The target was a CdiA toxin EC869-like domain-containing protein from Micromonosporaceae, possibly represented by a single domain: MDEMGLKGMPAPNNPTIDAFDPVTGTATSIKTKALHEGFYNGKALQTELRRDVRKLERYEGKTFGDAVINKDDIRHRQLIVGIPSGTVSNEQYAAMVDGYRYGLKRQVDVIYVIVK

The starting binder was a 126-residue nanobody: EVQLLESGGGLVQAGDSLRLSCAASGRTFSINAMGWFRQAPGKEREFVAAIRWVINLLYYADSVKGRFTISRDNAKNTVYLQMNSLKPEDTAIYYCAADVGSDGTYDIGRLRADYWGQGTQVTVSS

In silico complex, binder last:
């Protein structure tokens, strides 16, 4: 696998993004959602996903590490959401669909991955 | 009302790669997920890999992780299975499957098979 930021850098001191790839101009935020805990009903999940999208949508660059990211350097915004395997309710699934579509309207590419 | 057509099967040697394709036609707007199952002679049909269409979620059986990659071409309603480092135990008829509906809860990481293709034979010789 390419290192995250094969041509970019991790963003350990940036509270909004986790990585930036200067070749593609991709700013990446990574979140994990523990869907099987009792807190995460569909409404709560939808609210969190939309918040995560908005934070990434509004990111306009920042110095992190030795790099400076200008607003114009950011060409793609990617939100990676880790979810556990197993059963999700219709309401949780609808929240994930909503998060994906909400991101599309705001030019944030939401990607779900299964984590262990 | 969804038809699935597999292609790309064949006879290869262990260690080779092969790419399967599954083209969907008909009422494809209703597809939630597509993926692959396989069935070797004398064994039960087993899940291989799937992709959920709308949310772009990918998941794999443990036996193929790291060797097989599922992908899609949204413009062509086509799903691909890239199979690398093939082994004789991968020999099977590979079936494309599609999930076109929801009736309660979703088992994320599992593909419901509402429609099946006809299957394509993959044979891996030692």
């Amino acid at each position: 696998m390419d290192e995250m930021g094969l041509k970019g850098m991790p963003a350990p001191n940036n509270p909004t993004i986790d990585a930036f790839d200067p070749v593609t101009g991709t700013a990446t935020s990574i979140k994990t959602k523990a869907l099987h805990e009792g807190f995460y009903n569909g409404k709560a999940l939808q609210t969190e996903l939309r918040r995560d999208v908005r934070k990434l949508e509004r990111y306009e660059g920042k110095t992190f590490g030795d790099a400076v990211i200008n607003k114009d350097d950011i060409r793609h915004r990617q939100l990676i959401v880790g979810i556990p395997s197993g059963t999700v309710s219709n309401e949780q699934y609808a929240a994930m669909v909503d998060g994906y579509r909400y991101g599309l309207k705001r030019q944030v590419d939401v990607i779900y991955v299964i984590v262990k | 009302e969804v038809q699935l057509l597999e292609s790309g099967g064949g006879l290869v040697q262990a260690g080779d790669s092969l790419r399967l394709s599954c083209a969907a036609s008909g009422r494809t707007f209703s597809i939630n997920a597509m993926g692959w199952f396989r069935q070797a002679p004398g064994k039960e049909r087993e899940f291989v890999a799937a992709i959920r269409w709308v949310i772009n979620l990918l998941y794999y059986a443990d036996s193929v992780k790291g060797r097989f990659t599922i992908s899609r071409d949204n413009a062509k309603n086509t799903v691909y299975l890239q199979m690398n480092s093939l082994k004789p135990e991968d020999t099977a008829i590979y079936y494309c499957a599609a999930d076109v509906g929801s009736d309660g809860t979703y088992d994320i990481g599992r593909l419901r098979a509402d429609y099946w293709g006809q299957g394509t034979q993959v044979t891996v010789s030692s």

The site comprised a target helix bearing Asn90, Tyr93, Met96 and Val97, a strand bearing Tyr112 and Ile114, and a loop from Gly86 to Val88. The binder's CDR2 lay against the helix and strand, while CDR3 reached the loop and neighboring residues. Numbering is sequential along each chain rather than by an antibody scheme.

All structures and outcomes below are model predictions, untested by experiment. Each variant carried replacements in the binder and was compared with the template, the best design up to that point.

## Variant 1: Ile55→Asp + Leu57→Glu

In CDR2, Ile55 rested against the target's Tyr93, Met96, Val97 and Tyr112, and Leu57 against its Tyr112 and Ile114. Making both acidic was predicted to be harmful, and the variant could not be placed reliably. Two carboxylates would probably lose favorable hydration on this nonpolar surface, although their separate effects were unresolved.

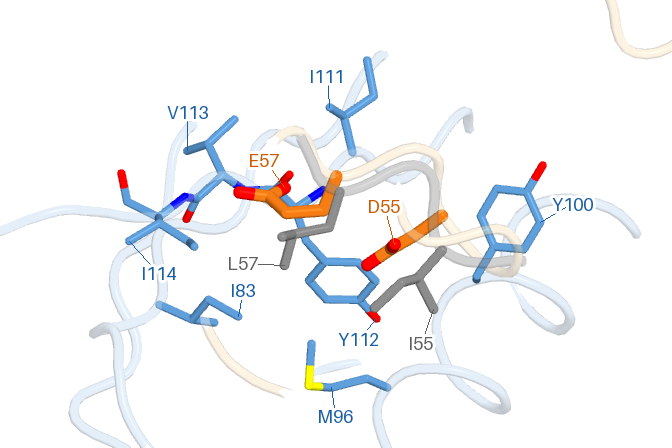
Ile55→Asp + Leu57→Glu overlaid on the template's pose near target Met96, Tyr112 and Ile114, with old side chains gray, new ones orange and target residues blue. Only one of the repeated predictions is pictured each time, with dashes for its possible hydrogen bonds; some don't hold up in repeat predictions, and the text doesn't count them.

## Variant 2: Ile55→Val

This replacement removed one carbon from Ile55, in the patch formed by target Tyr93, Met96, Val97 and Tyr112. Predicted affinity was higher, and the variant became the template. Valine kept all four partners. The binder's Asn56 now touched target Tyr100 and hydrogen-bonded to the backbone of Val110 and Tyr112, while its Gly104 lost a backbone bond to target Asn90. The shorter side chain may have let CDR2 settle against the strand.

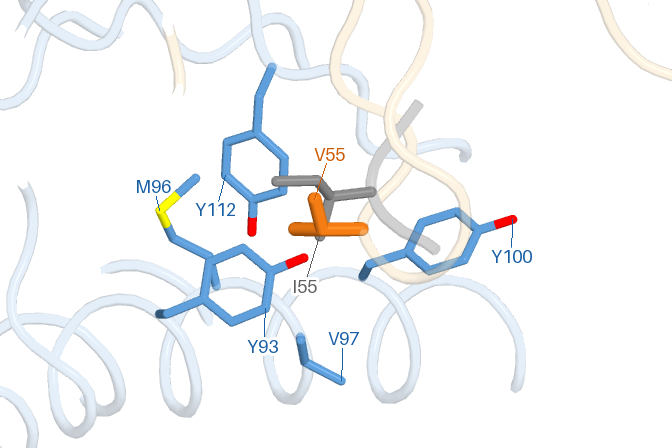
Ile55→Val among target Tyr93, Met96, Val97, Tyr100 and Tyr112.

## Variant 3: Arg52→Val + Gly104→Arg

Arg52 in CDR2 only grazed target Tyr93, and the backbone of Gly104 in CDR3 hydrogen-bonded to target Asn90. Together, the replacements were predicted to weaken binding. Val52 lay against Tyr93 and the binder's Leu57 reached target Ile83, but Arg104 scarcely met Asn90, and a salt bridge from binder Asp62 to target Lys116 disappeared. The polar losses may have outweighed the added packing.

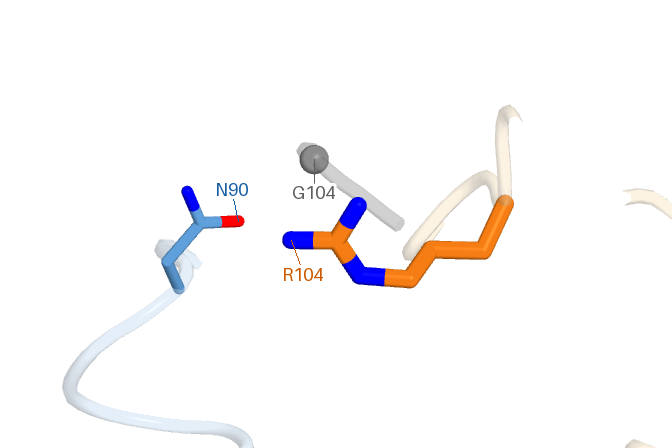
Gly104→Arg beside target Asn90, with the template overlaid on the variant's pose.

## Variant 4: Leu111→Ile

The binder's Leu111, in CDR3, had no persistent contact with the target. Exchanging it for its isomer was predicted to be harmless but no improvement, so the template was retained. Isoleucine also stayed clear of the target, as might be expected of a conservative change outside the interface.

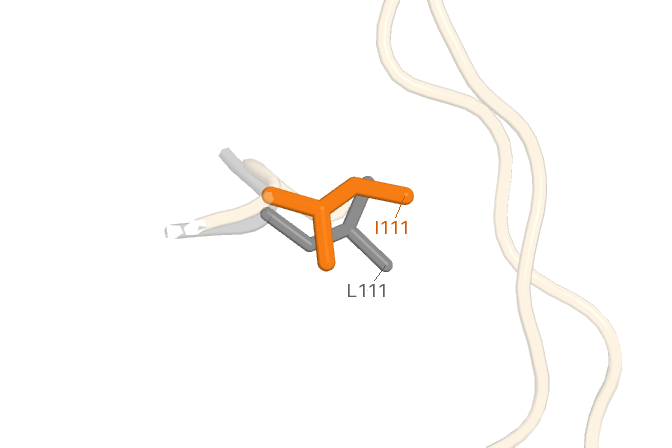
Leu111→Ile, with no target residue near enough to show.

## Variant 5: Val55→Leu + Ile108→Leu

Val55 occupied the patch around target Tyr93 and Met96. Ile108 in CDR3 touched target Ile83, Val88 and Ile114 and shared a backbone hydrogen bond with Gly86. The double leucine variant had lower predicted affinity and no dependable pose. Both positions remained hydrophobic, which suggested a problem of shape without revealing where it lay.

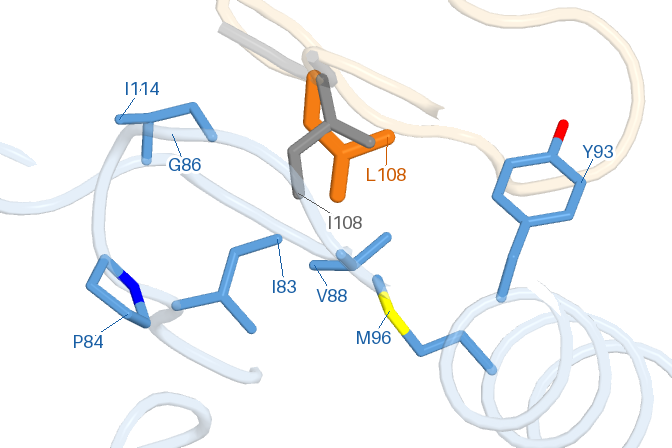
Ile108→Leu near target Ile83, Gly86, Val88, Tyr93 and Ile114.

## Variant 6: Val55→Trp

Tryptophan took the place of Val55 against target Tyr93, Met96, Val97 and Tyr112. The change was predicted to be harmful. The indole kept these partners and added target Tyr100, which binder Val54 also reached, and binder Asp107 bonded to target Thr87. However, the binder's Asn56 lost its Tyr100 contact and both hydrogen bonds to the strand. The large ring probably propped that part of CDR2 away from the target.

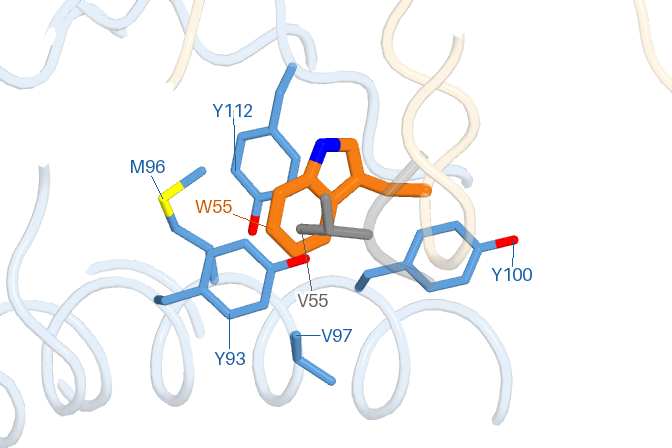
Val55→Trp among target Tyr93, Met96, Val97, Tyr100 and Tyr112.

## Variant 7: Asn56→Gly

Asn56 in CDR2 leaned on target Tyr100 and hydrogen-bonded to the backbone of target Val110 and Tyr112. Predicted affinity was much lower with glycine, and the model found no convincing placement. Glycine could supply neither the side-chain packing nor the amide bond to Val110, and its flexibility may also have loosened the backbone pairing.

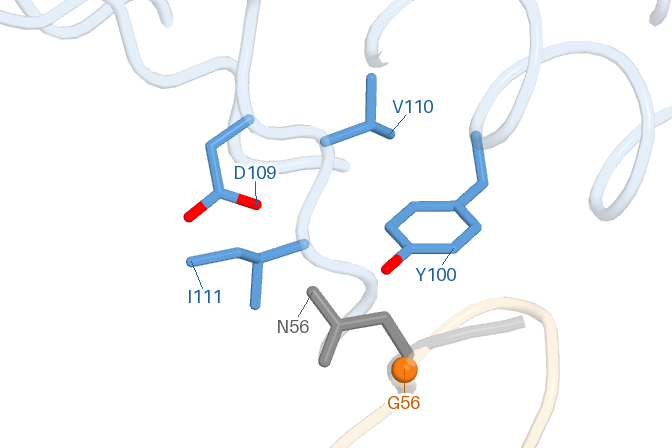
Asn56→Gly overlaid on the template's pose near target Tyr100, Val110 and Ile111.

## Variant 8: Leu57→Met

Leu57 lay across Tyr112 and Ile114 of the target strand. Methionine was predicted to weaken binding greatly, leaving the pose uncertain. Since it too is nonpolar, hydrophobicity alone seemed insufficient here. Its flexible, unbranched chain may have fitted less well than leucine's branched end.

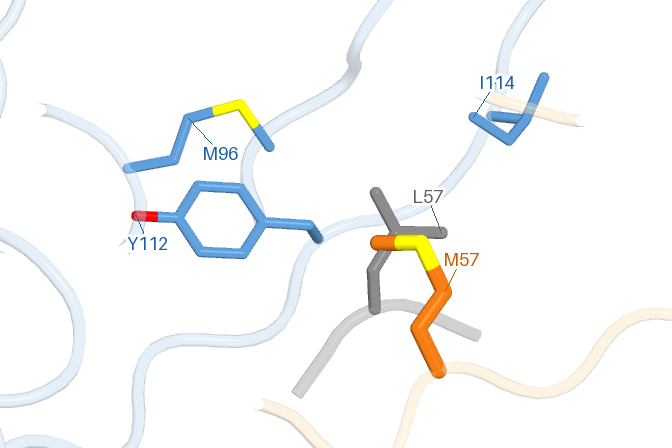
Leu57→Met near target Met96, Tyr112 and Ile114.

## Variant 9: Leu57→Asp

Aspartate replaced the same leucine over target Tyr112 and Ile114. This was predicted to be very harmful, and no reliable complex emerged. Aspartate branches like leucine but is charged and costly to desolvate. Taken with the methionine result, this suggested that the position needed both a suitable shape and nonpolar character.

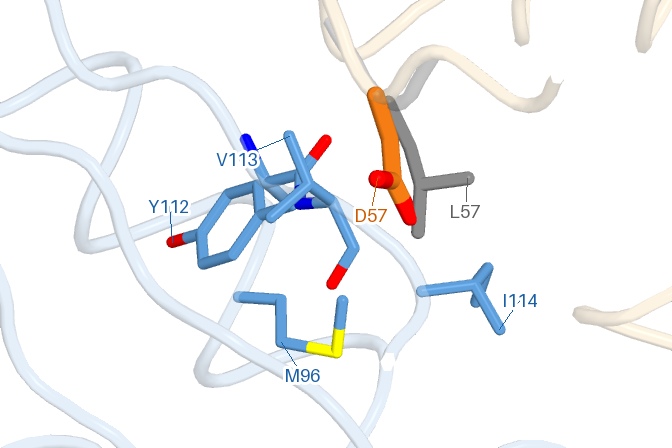
Leu57→Asp overlaid on the template's pose near target Tyr112, Val113 and Ile114.

## Variant 10: Thr105→Val

Thr105 in CDR3 rested on Thr87 in the target loop. Valine left predicted affinity essentially unchanged and was not carried forward. It preserved the contact with a methyl group in place of the hydroxyl, implying that the hydroxyl contributed little.

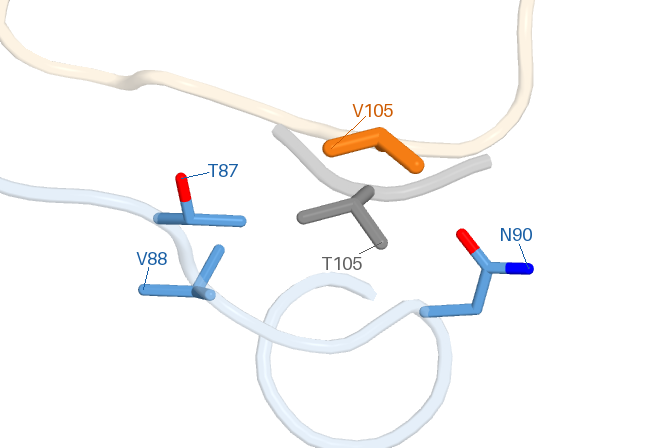
Thr105→Val near target Thr87, Val88 and Asn90.

## Variant 11: Asn56→Ser + Ile108→Val

Both side chains were shortened: Asn56, which engaged target Tyr100, Val110 and Tyr112, and Ile108, which met target Ile83, Gly86, Val88 and Ile114. Predicted affinity was lower. Ser56 kept the backbone bond to Tyr112 and touched target Ile111, but lost Tyr100 and Val110, while Val108 no longer reached Ile83. The binder's Val55 traded target Met96 for Tyr100, and its Gly104 lost the bond to target Asn90. Reduced reach at either position could have been responsible.

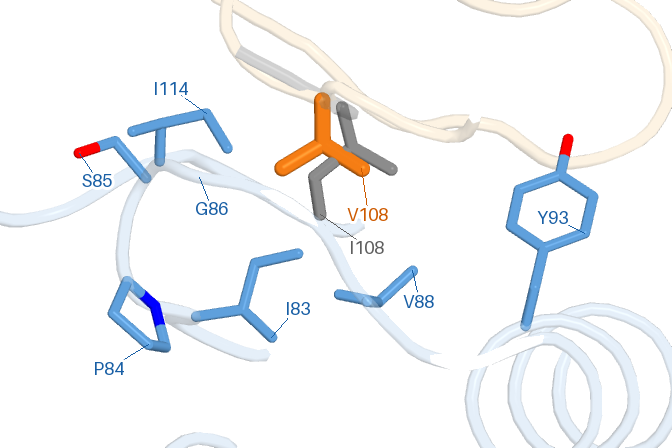
Ile108→Val near target Ile83, Gly86, Val88 and Ile114.

## Variant 12: Trp53→Leu

Trp53 belonged to CDR2 but made no lasting contact with the target. Leucine was predicted to strengthen binding greatly, and this variant became the template. Leu53 made no lasting contact either, and the salt bridge between binder Asp62 and target Lys116 was lost, so that bridge was apparently dispensable. The contacts did not explain the gain; an effect on the conformation of CDR2 was one possibility.

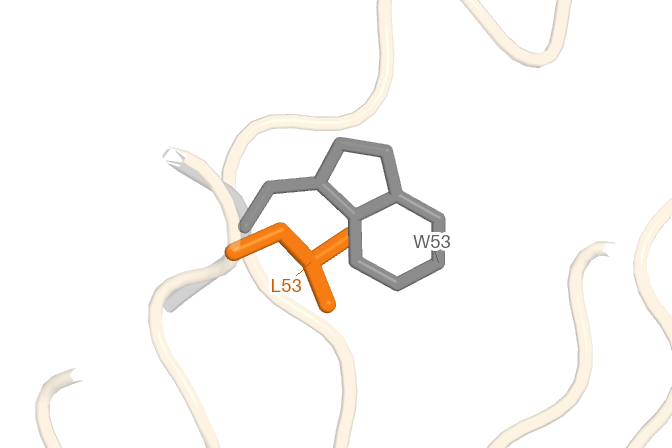
Trp53→Leu, with no target residue within drawing range.

## Variant 13: Val55→Leu + Gly104→Ser

Val55 still touched target Tyr93, Met96, Val97 and Tyr112, whereas Gly104 now only brushed target Asn90. The pair of replacements was predicted to be harmful. Leu55 held the three helix residues but lost Tyr112, and Ser104 had no stable partner. Leucine may have bridged helix and strand less well than valine, although it was never tried alone.

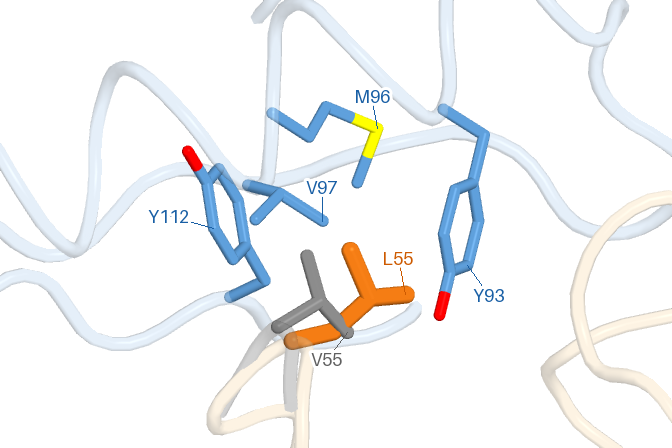
Val55→Leu among target Tyr93, Met96, Val97 and Tyr112.

## Variant 14: Thr105→Lys + Ile108→Leu

In CDR3, Thr105 touched target Thr87, while Ile108 contacted target Ile83, Val88 and Ile114 and bonded to the Gly86 backbone. The combination was predicted to be helpful and became the template. Lys105 made no sustained contact. Leu108 kept Val88 and exchanged its other partners for target Tyr93 and Met96, while the binder's Leu57 picked up Ile83. This repacking toward the helix may have supplied the gain, but neither replacement was isolated.

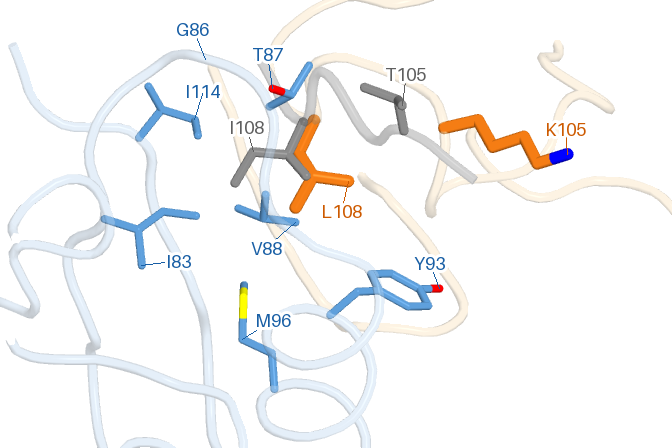
Thr105→Lys + Ile108→Leu near target Thr87, Val88, Tyr93 and Met96.

## Variant 15: Val55→Pro

Proline was substituted for Val55 in its cluster of target Tyr93, Met96, Val97 and Tyr112. It was predicted to weaken binding. Yet it kept all four partners and added Tyr100. Binder Arg52 and Val54 also engaged target Tyr93, and binder Leu58 formed a backbone bond with target Ile114. These additions could not account for the outcome; proline's restricted backbone may have strained the loop.

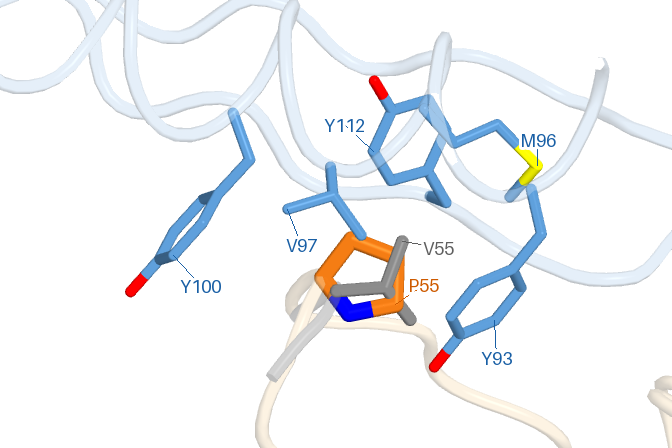
Val55→Pro among target Tyr93, Met96, Val97, Tyr100 and Tyr112.

## Variant 16: Asp107→Thr

Asp107 in CDR3 sat against Gly86 of the target loop. With threonine, predicted affinity was lower. The new residue hydrogen-bonded to target Thr87 instead. That bond may have been a poor exchange for the Gly86 contact or the negative charge, but the cause was unclear.

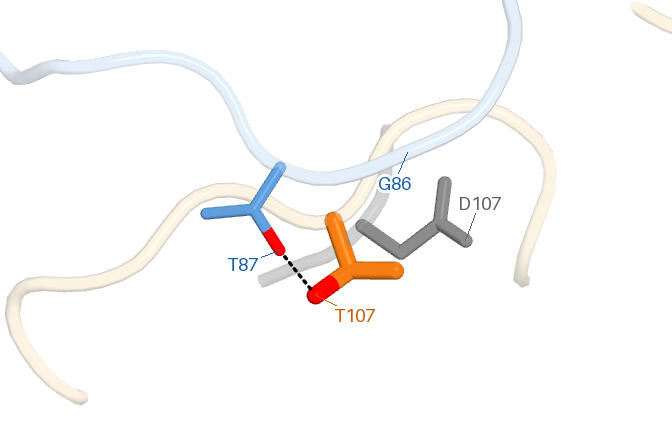
Asp107→Thr beside target Gly86 and Thr87.

## Variant 17: Val55→Gly + Gly109→Ala

Val55 spanned the target's helix and Tyr112, while the binder's Gly109 in CDR3 made only glancing contact with target Ile114. The two replacements were predicted to be very harmful, and the variant had no trustworthy pose. Removing the valine side chain probably emptied the nonpolar patch, though the added methyl group at position 109 could also have interfered.

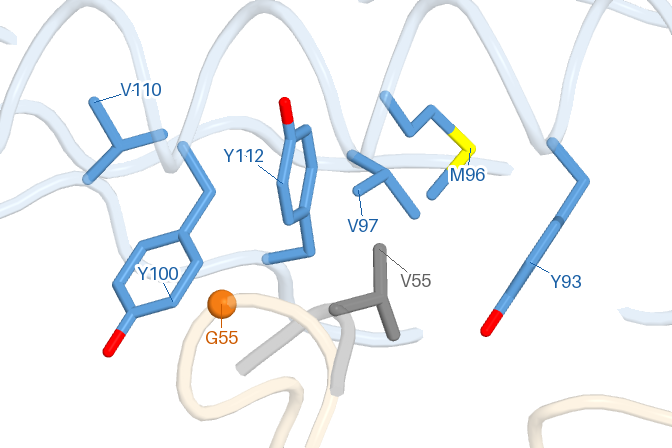
Val55→Gly overlaid on the template's pose near target Tyr93, Met96, Val97 and Tyr112.

## The final design

The best design was variant 14, carrying Trp53→Leu + Ile55→Val + Thr105→Lys + Ile108→Leu. Its predicted affinity was much higher than that of the starting binder, and its interface was modelled with confidence.

Its sequence was: EVQLLESGGGLVQAGDSLRLSCAASGRTFSINAMGWFRQAPGKEREFVAAIRLVVNLLYYADSVKGRFTISRDNAKNTVYLQMNSLKPEDTAIYYCAADVGSDGKYDLGRLRADYWGQGTQVTVSS

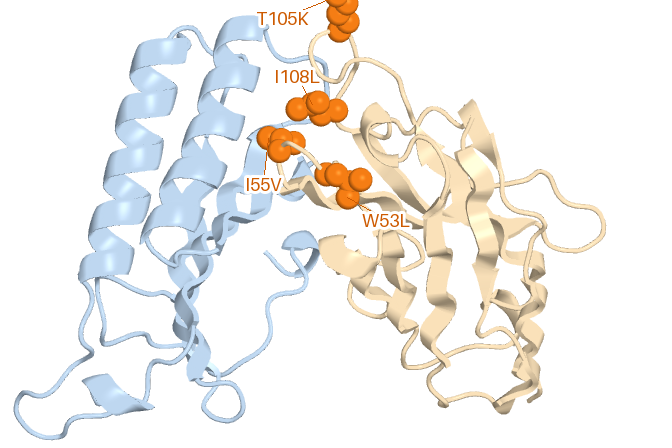
The whole final complex, with the target pale blue, the binder pale orange and side chains that differ from the start as orange spheres.

## What the predictions favored

The predictions favored a binder that covered the nonpolar surface between the target's helix and strand while hydrogen-bonding to the strand's backbone. CDR2 carried most of this interface. Position 55 was best served by compact, β-branched valine against target Tyr93, Met96, Val97 and Tyr112. Position 56 favored asparagine, which reached target Tyr100 and bonded to Val110 and Tyr112, and position 57 favored leucine over target Ile83, Tyr112 and Ile114. The binder's Val54, Leu58 and Tyr59 extended the packing, with Leu58 adding a backbone bond to target Tyr112. Just outside the interface, leucine was strongly preferred to tryptophan at position 53.

In CDR3, the favored arrangement placed Leu108, introduced together with Lys105, against target Val88, Tyr93 and Met96, and kept Asp107 beside target Gly86. Binder Asp103 and framework Arg72 hydrogen-bonded to target Tyr93 and Tyr100, respectively, although neither was varied.

The predictions argued against acidic residues on the nonpolar patch, tryptophan or proline at 55, glycine at 56, methionine at 57 and threonine at 107. Additional contacts were no guarantee of higher predicted affinity, particularly when they came at the expense of the hydrogen bonds between CDR2 and the target strand.